Binding a transcriptional regulator from Enterococcus faecalis with a minibinder

The surface that the binder covers on this transcriptional regulator from Enterococcus faecalis is formed mainly by two helices and the loops beside them. It mixes aromatic and aliphatic side chains with lysines and glutamates. The binder is a helical protein of 88 residues. Every structure and outcome here is computed, and nothing has been measured.

Target sequence: MSVLILPTIRTNNFIDKEHLRKIKHLWEINTLKIETQFSKGGSIVCIYHSYQKDFKSDYSMTICEEELLDKYFDKSNYWWKTYEVEQENQLGLVETWLKIWMEEEQKIIRRVYDFDYAVYHSNGQIEIRIATVK

Starting binder sequence: SIRRLFRFFDEFEVDSPEDARARVRDILENPTDEGDVIEALFIVMMGDREDAKEDLDILERFVERRSDDDEELKMVRALLRFFRHLFA

Predicted structure:
């Protein structure tokens, strides 16, 4: 198991009053990396991991090039549900996460809470990949 | 390019409870679309639970005034039910 040495924040969507500030900071310190990756036509992943329990609890976020995901996280143990983020909607990312949380509470999906990730493509398209029980 | 990816954070930087309450109030005073409801719900999620009940009442009344067969509002109605349950 590789040790995660990439910049990482820890937060809680419901309790941490610094939630949005911490996320914005994580993106800001990775700006050069993101710009470099997009210039090559590559993608960036935002990885949600180290969940204390569920979406209401503490978790960590890490940003890296898509090709580094497999170095630190093993996707093969789970099934994956992909949610496309509506591009013309500036609130599309928020709307998609709220939908995911609602679907879980309604037992439409069964989340693992090992890690999940969003893929940011160089063309502006965004997808959210949710780990589900096999 | 990258500035489009960060636009969400720039428009959604709410650093104080007063700013958050003012934003929700602005949304609720002017009937709008699905997007404003989603924005209001996101802000409600991060605010005080006591304020959430009143805010949800207003959002539910706004959505009730619209046609029940509006497919675009189907998800918003489900989210409002979810939030009511979450803050019960």
């Amino acid at each position: 198991m590789s040790v995660l040495i990439l910049p990482t924040i820890r937060t809680n969507n419901f309790i941490d009053k610094e939630h949005l500030r911490k996320i914005k900071h994580l993106w800001e310190i990775n700006t050069l990396k993101i710009e470099t990756q997009f210039s090559k036509g590559g993608s960036i992943v935002c990885i949600y991991h180290s969940y204390q329990k569920d979406f209401k609890s503490d978790y960590s976020m890490t940003i890296c090039e898509e090709e580094l995901l497999d170095k630190y996280f093993d996707k093969s143990n789970y099934w994956w549900k992909t949610y496309e983020v509506e591009q013309e909607n500036q609130l599309g990312l928020v709307e998609t996460w709220l939908k995911i949380w609602m679907e879980e509470e309604q037992k439409i999906i069964r989340r693992v809470y090992d890690f999940d990730y969003a893929v940011y493509h160089s063309n502006g398209q965004i997808e959210i990949r949710i780990a589900t029980v096999k | 390019s990258i500035r489009r990816l960060f636009r969400f954070f720039d428009e959604f930087e709410v650093d104080s409870p007063e700013d958050a309450r003012a934003r929700v109030r602005d949304i609720l005073e002017n009937p709008t679309d699905e997007g404003d409801v989603i924005e209001a719900l996101f802000i409600v999620m991060m605010g005080d639970r006591e304020d959430a009940k009143e805010d949800l009442d207003i959002l539910e009344r706004f959505v009730e005034r619209r046609s029940d067969d509006d497919e675009e509002l189907k998800m918003v109605r489900a989210l409002l039910r979810f939030f009511r349950h979450l803050f019960a």

At the start, the binder's helix 1 lies against the target's Lys24, Trp27 and Val94, helix 3 against Leu20, Leu91 and Trp101, and helix 5 against Phe55, Leu98 and Met102. Each trial changes the binder and is compared with the best design so far, initially the starting design.

Trial 1. The isoleucine 38 to tyrosine variant, modelled with the target, is seemingly a much weaker binder. Ile38, in helix 3, rests against the target's Leu91 and Glu95. The variant cannot be placed reliably, so its contacts are unknown, but a long polar ring may be too bulky here. The change is dropped.

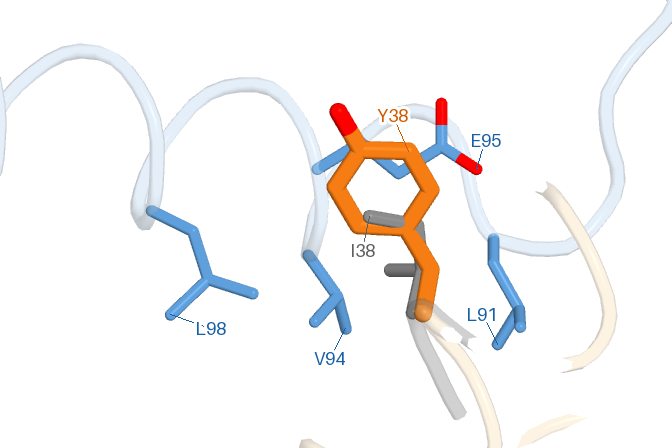
Isoleucine 38 to tyrosine, with the old side chain gray, the new one orange, and the target's Leu91, Val94, Glu95 and Leu98 blue. The close-ups each come from a single predicted structure, whose polar contacts are dashed; the discussion ignores those that don't recur across predictions.

Trial 2. Phenylalanine 87 to tyrosine is expected to improve binding. This helix 5 position goes from no lasting contact to grazing the target's Phe14. Elsewhere, the binder's Asp48 gains a salt bridge to target Lys17 and its Leu86 reaches target Phe55, while its Leu5 leaves target Tyr120. The benefit may come from this resettling more than from the added hydroxyl directly. The change is kept.

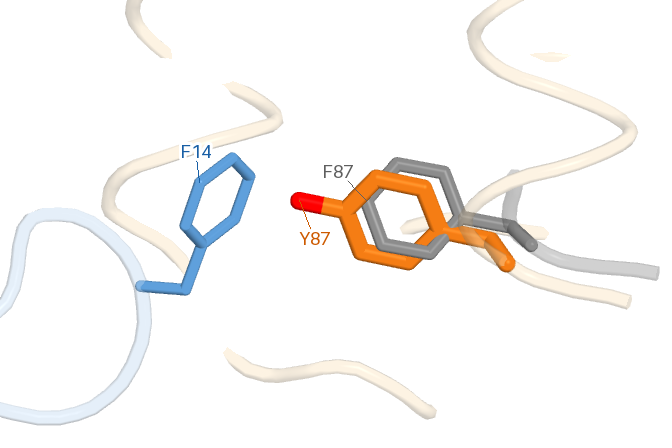
Phenylalanine 87 to tyrosine, beside the target's Phe14.

Trial 3. It would seem that methionine 46 to leucine with leucine 86 to valine leaves predicted affinity far lower. Position 46, in helix 3, still meets the target's Leu20. In helix 5, Leu86 reaches the target's Phe14, Phe55 and Lys56, whereas the shorter valine keeps only Phe14. The binder's Phe82 also loses target Met102, and its Arg4 loses a hydrogen bond to the backbone of target Gln87. Lost reach at 86 is a plausible cause, though it is not tested alone. Both changes are dropped.

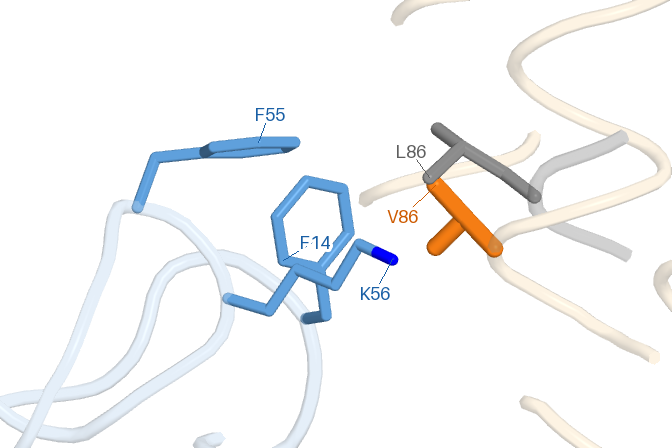
Leucine 86 to valine, with the target's Phe14, Phe55 and Lys56.

Trial 4. For isoleucine 2 to glutamate, the computed result is a large loss of binding. Ile2, in the opening loop, lies on the target's Trp27 and Ile34, and the variant finds no dependable position. A carboxylate is probably costly to strip of water against this hydrophobic patch. Isoleucine stays.

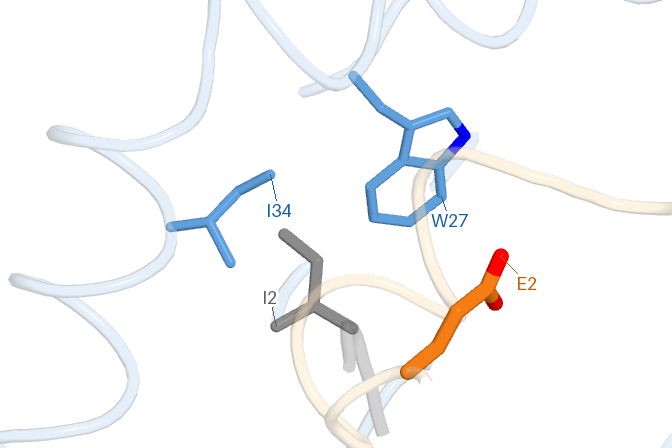
Isoleucine 2 to glutamate, overlaid on the earlier design's pose, with the target's Trp27 and Ile34.

Trial 5. With phenylalanine 6 to glutamate and tyrosine 87 to alanine, the modelled binder appears much weaker. Phe6, in helix 1, covers the target's Trp27 and Glu28, and Tyr87 brushes target Phe14. No reliable complex emerges. Glutamate could be repelled by Glu28, but the loss of the ring at 87 may matter too. Neither change is kept.

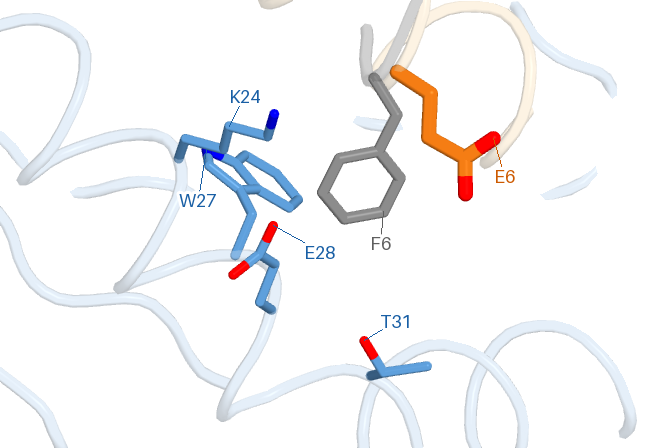
Phenylalanine 6 to glutamate, with the target's Lys24, Trp27, Glu28 and Thr31.

Trial 6. Phenylalanine 6 to methionine is expected to strengthen binding. Methionine keeps the contact with the target's Trp27 and gives up the one with Glu28. A flexible, uncharged chain may fit the indole more comfortably than a rigid ring, although the contacts alone do not explain the gain. Met6 is carried forward.

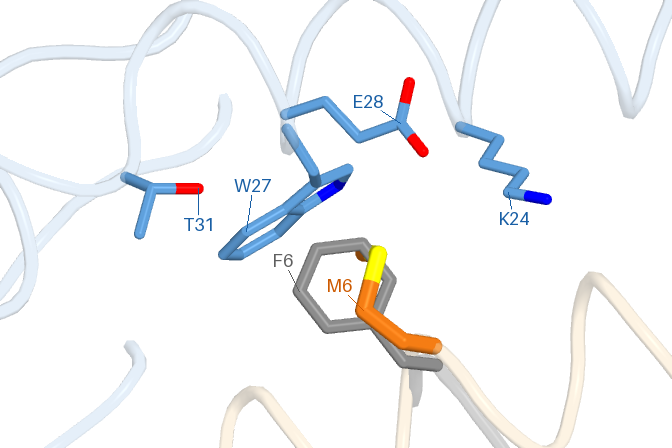
Phenylalanine 6 to methionine, with the target's Lys24, Trp27, Glu28 and Thr31.

Trial 7. Together, phenylalanine 9 to leucine, isoleucine 38 to methionine, methionine 75 to tyrosine and alanine 78 to methionine leave predicted affinity far lower. Beforehand, Phe9 in helix 1 sits among the target's Leu20, Ile23, Lys24 and Trp27, and Ile38 meets its Leu91 and Glu95. In helix 5, Met75 and Ala78 touch target Lys99 and Met102 respectively. The variant's placement is uncertain, and with all three contacting helices altered, no single change can be blamed. All are dropped.

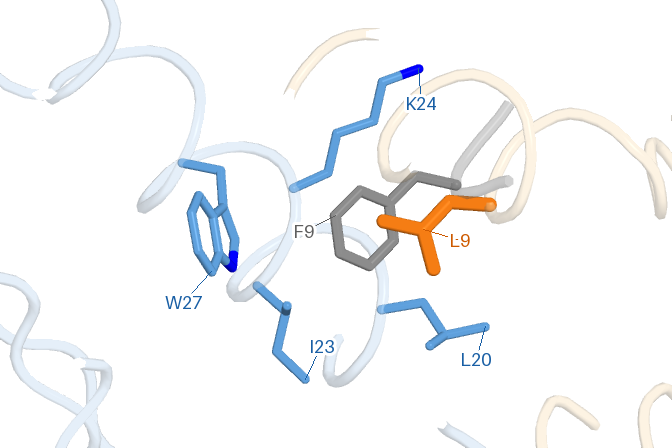
Phenylalanine 9 to leucine, with the target's Leu20, Ile23, Lys24 and Trp27.

Trial 8. For phenylalanine 12 to tryptophan with glutamate 13 to arginine, the computed result is a loss of binding. Position 12, ending helix 1, still lies on the target's Leu91. In the following loop, Glu13 by now forms a salt bridge with target Arg21, whereas arginine holds no steady contact. Facing like charges may contribute, and a new contact between the binder's Val14 and target Leu20 does not compensate. Neither change is kept.

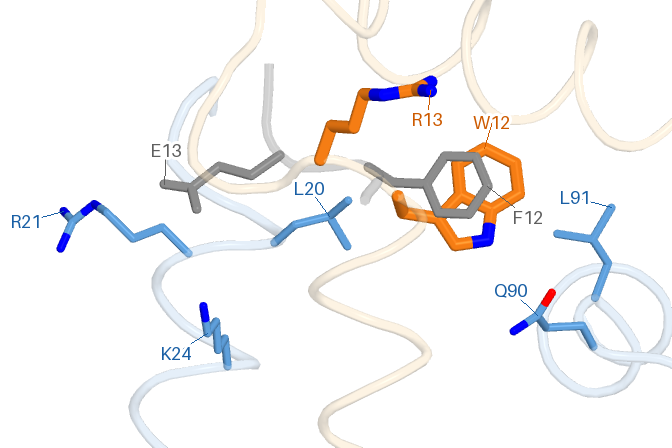
Phenylalanine 12 to tryptophan and glutamate 13 to arginine, with the target's Leu20, Arg21, Lys24, Gln90 and Leu91.

Trial 9. The variant with phenylalanine 9 to leucine, phenylalanine 42 to valine, arginine 65 to glutamate and phenylalanine 82 to leucine models as a much weaker binder. Leu9 retains only the target's Lys24. Val42, in helix 3, keeps target Val94 but loses Leu20, and Leu82, in helix 5, keeps target Phe55 and Glu105 but loses Trp101 and Met102. Position 65, in helix 4, has no lasting contact either way. Shrinking three rings probably leaves hydrophobic surface poorly covered. All are dropped.

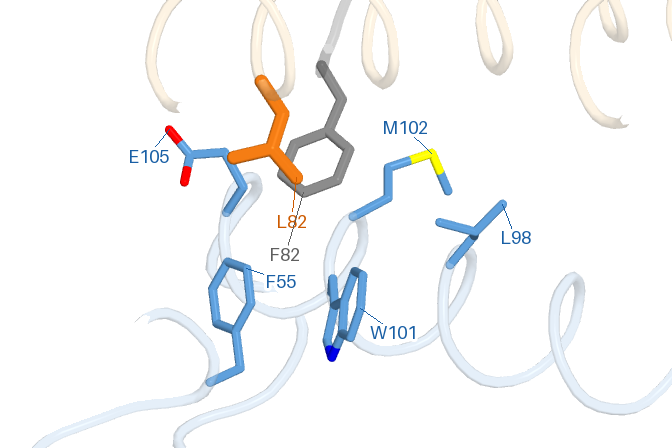
Phenylalanine 82 to leucine, with the target's Phe55, Leu98, Trp101, Met102 and Glu105.

Trial 10. Methionine 6 to arginine with phenylalanine 12 to serine is expected to weaken binding greatly. The original residues cover the target's Trp27 and Leu91 respectively, and the variant has no trustworthy pose. Both charges tried at position 6 thus accompany large predicted losses, which suggests a preference for nonpolar chains, though neither is tested alone. Both changes are dropped.

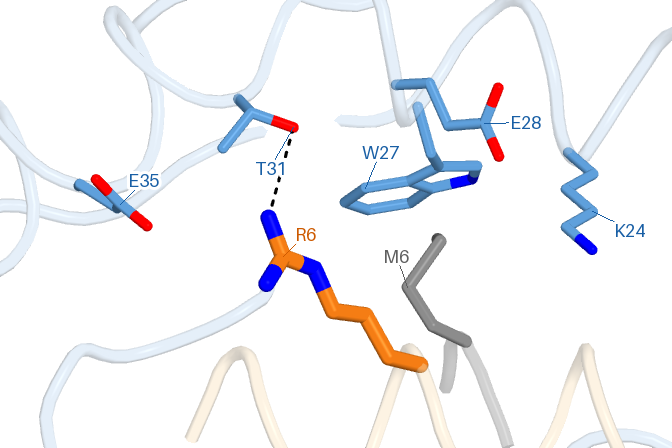
Methionine 6 to arginine, with the target's Lys24, Trp27, Glu28, Thr31 and Glu35.

Trial 11. It would seem that phenylalanine 12 to histidine with glycine 35 to lysine leaves predicted affinity higher. Histidine trades packing on the target's Leu91 for light contact with its Leu20, Gln90 and Leu91. In helix 3, Gly35 only grazes target Leu91, while lysine reaches target Asn89. Polar side chains may suit this partly polar rim, and replacing glycine may steady the helix, but the contributions cannot be separated. Both are kept.

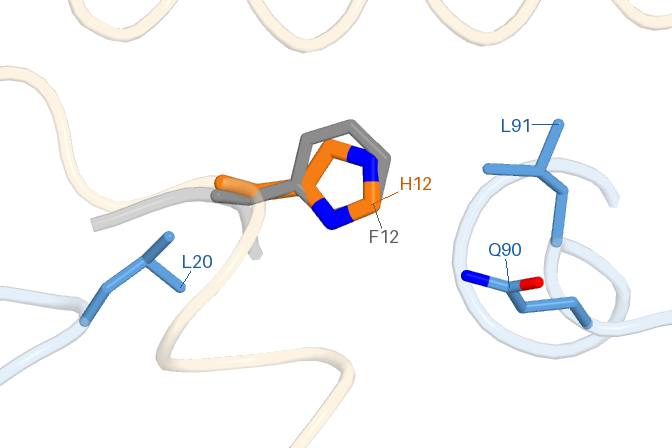
Phenylalanine 12 to histidine, with the target's Leu20, Gln90 and Leu91.

Trial 12. For isoleucine 2 to phenylalanine, glutamate 11 to glutamine, glutamate 13 to aspartate and leucine 79 to isoleucine together, the computed result is weaker binding. Phe2 adds the target's Trp27 and Thr31 to Ile34. Gln11, in helix 1, preserves a hydrogen bond to target Gln90, Asp13 the salt bridge to target Arg21, and Ile79, in helix 5, the packing on target Leu98 and Met102. The binder's Met75 loses target Lys99, but the contacts offer no clear explanation. None is kept.

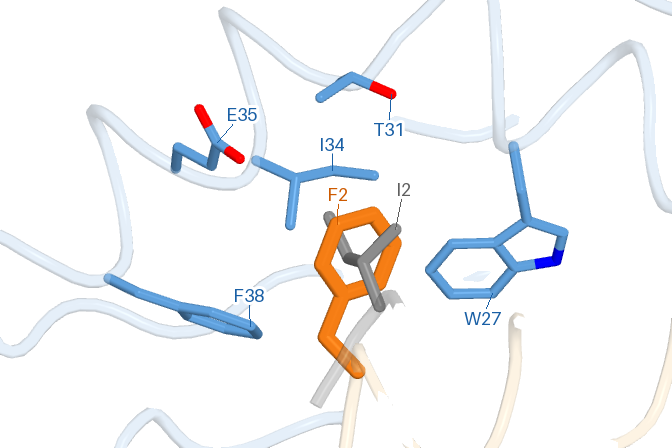
Isoleucine 2 to phenylalanine, with the target's Trp27, Thr31, Ile34, Glu35 and Phe38.

Trial 13. Modelled with phenylalanine 8 to leucine, histidine 12 to tryptophan, lysine 35 to isoleucine and leucine 79 to tyrosine, the binder is seemingly much weaker. Phe8, in helix 1, gives up a place against the target's Gln90, Leu91 and Val94, and both of the last accepted changes are replaced. Tyrosine might crowd target Leu98 and Met102, where Leu79 sits, but without a credible pose the cause stays open. All are dropped.

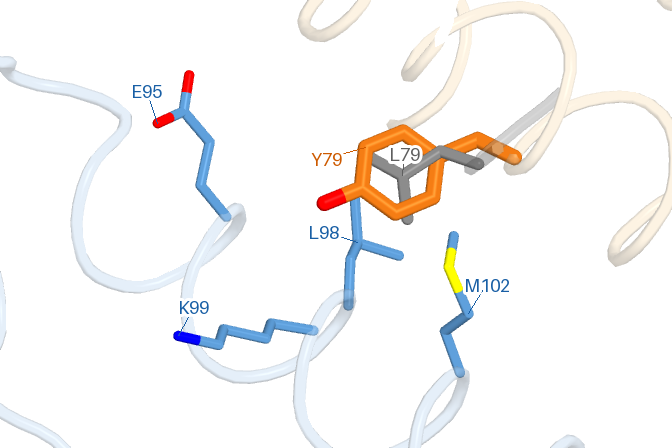
Leucine 79 to tyrosine, with the target's Glu95, Leu98, Lys99 and Met102.

Trial 14. Leucine 5 to glutamate, glutamate 13 to isoleucine, methionine 75 to phenylalanine and leucine 79 to serine are together expected to improve binding. Phe75 extends from the target's Lys99 to its Glu95, Leu98 and Met102, while Ser79 only skims the last two. The small serine may make room for the ring. Ile13 gives up the salt bridge but packs on target Leu20 and Arg21, and Glu5, in helix 1, adds target Tyr120 to Trp27. The binder's Arg4 gains a hydrogen bond to the backbone of target Gly124 and packs on target Ile126, while its Glu11 loses the bond to target Gln90. The changes are kept as a group, with no individual credit.

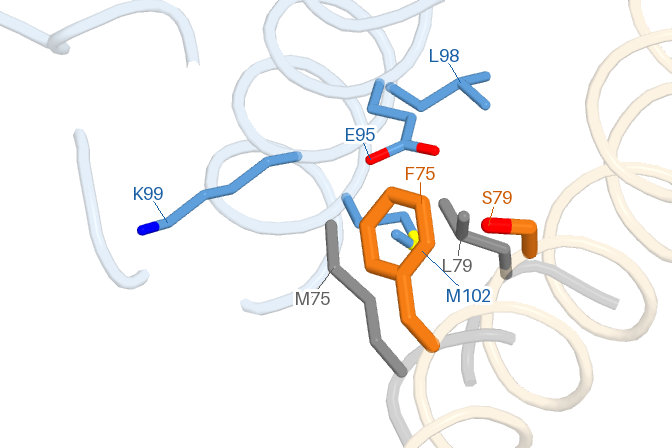
Methionine 75 to phenylalanine and leucine 79 to serine, with the target's Glu95, Leu98, Lys99 and Met102.

Trial 15. Arginine 4 to glutamine with phenylalanine 82 to leucine appears to leave predicted affinity lower. The shorter glutamine, in helix 1, loses the target's Gly124 and Ile126. Leu82 keeps target Trp101, Met102 and Glu105 but loses Phe55. As in trial 9, leucine seems unable to span the whole patch, though either change could account for the loss. Both are dropped.

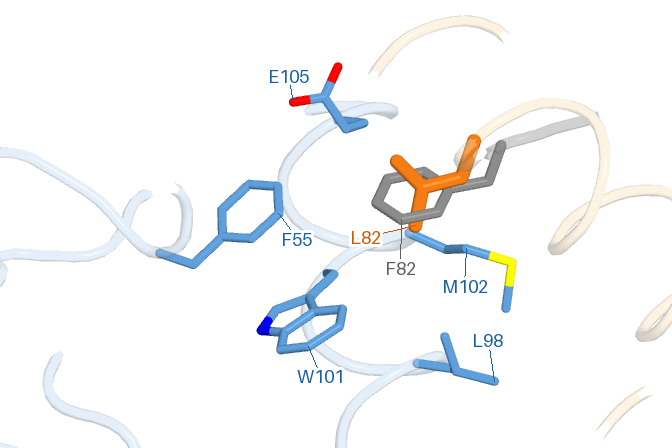
Phenylalanine 82 to leucine, with the target's Phe55, Leu98, Trp101, Met102 and Glu105.

Trial 16. For phenylalanine 42 to arginine with methionine 45 to glutamate, the computed result is a large loss of binding. These helix 3 positions still meet the target's Leu20 and Val94, and its Phe14 and Trp101, respectively, and Arg42 adds a hydrogen bond to target His19. Burying charges on such nonpolar surface probably costs more than that bond returns. The binder's Arg4 also loses its hold on target Gly124 and Ile126. Neither change is kept.

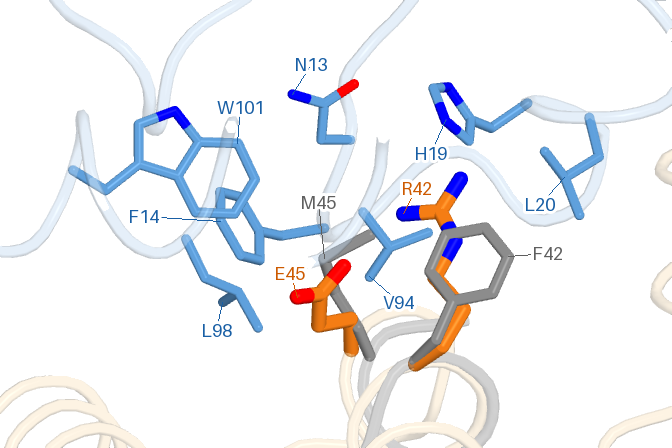
Phenylalanine 42 to arginine and methionine 45 to glutamate, with target residues including Phe14, His19, Leu20, Val94 and Trp101.

Trial 17. The isoleucine 2 to proline variant, modelled with the target, is seemingly no different as a binder. Proline keeps the target's Ile34 and exchanges its Trp27 and Thr31 for Phe38. Unlike glutamate, it remains nonpolar, which may be why it is tolerated. Isoleucine stays.

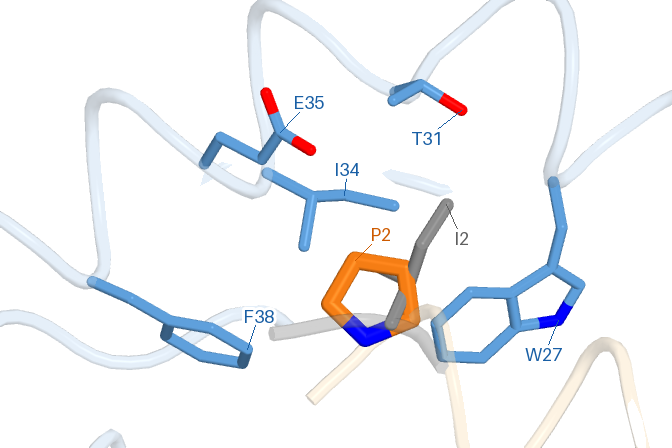
Isoleucine 2 to proline, with the target's Trp27, Thr31, Ile34, Glu35 and Phe38.

The best design overall comes from trial 14 and is predicted to bind far better than the start, with a confidently modelled interface. It carries Glu5, Met6, His12, Ile13, Lys35, Phe75, Ser79 and Tyr87.

Final binder sequence: SIRREMRFFDEHIVDSPEDARARVRDILENPTDEKDVIEALFIVMMGDREDAKEDLDILERFVERRSDDDEELKFVRASLRFFRHLYA

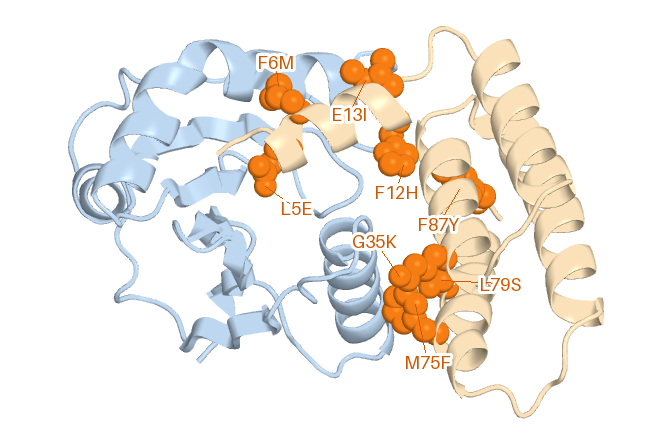
The final complex, with the target pale blue, the binder pale orange and side chains that differ from the start as orange spheres.

The predictions favor a broad hydrophobic face. Binder Phe9 and Phe42 cover the target's Leu20, Trp27 and Val94 between them, Met45 covers its Phe14 and Trp101, and Phe82 and Leu86 reach its Phe55. Isoleucine is preferred to tyrosine at binder position 38, methionine to phenylalanine at 6, and a nonpolar residue to glutamate at 2. Phe75 with a small residue at 79 appears to suit the target's Leu98 and Met102.

Polar groups fit at the rim, where binder Arg4 meets the backbone of target Gly124, and binder Asp10 and Asp15 pair with target Lys24 and Arg21. Tyrosine is favored at binder position 87, as is His12 together with Lys35. The predictions argue against charges at binder positions 2, 6, 42 and 45, and against smaller side chains at 9, 42, 82 and 86, although of these only the charge at 2 is tested alone.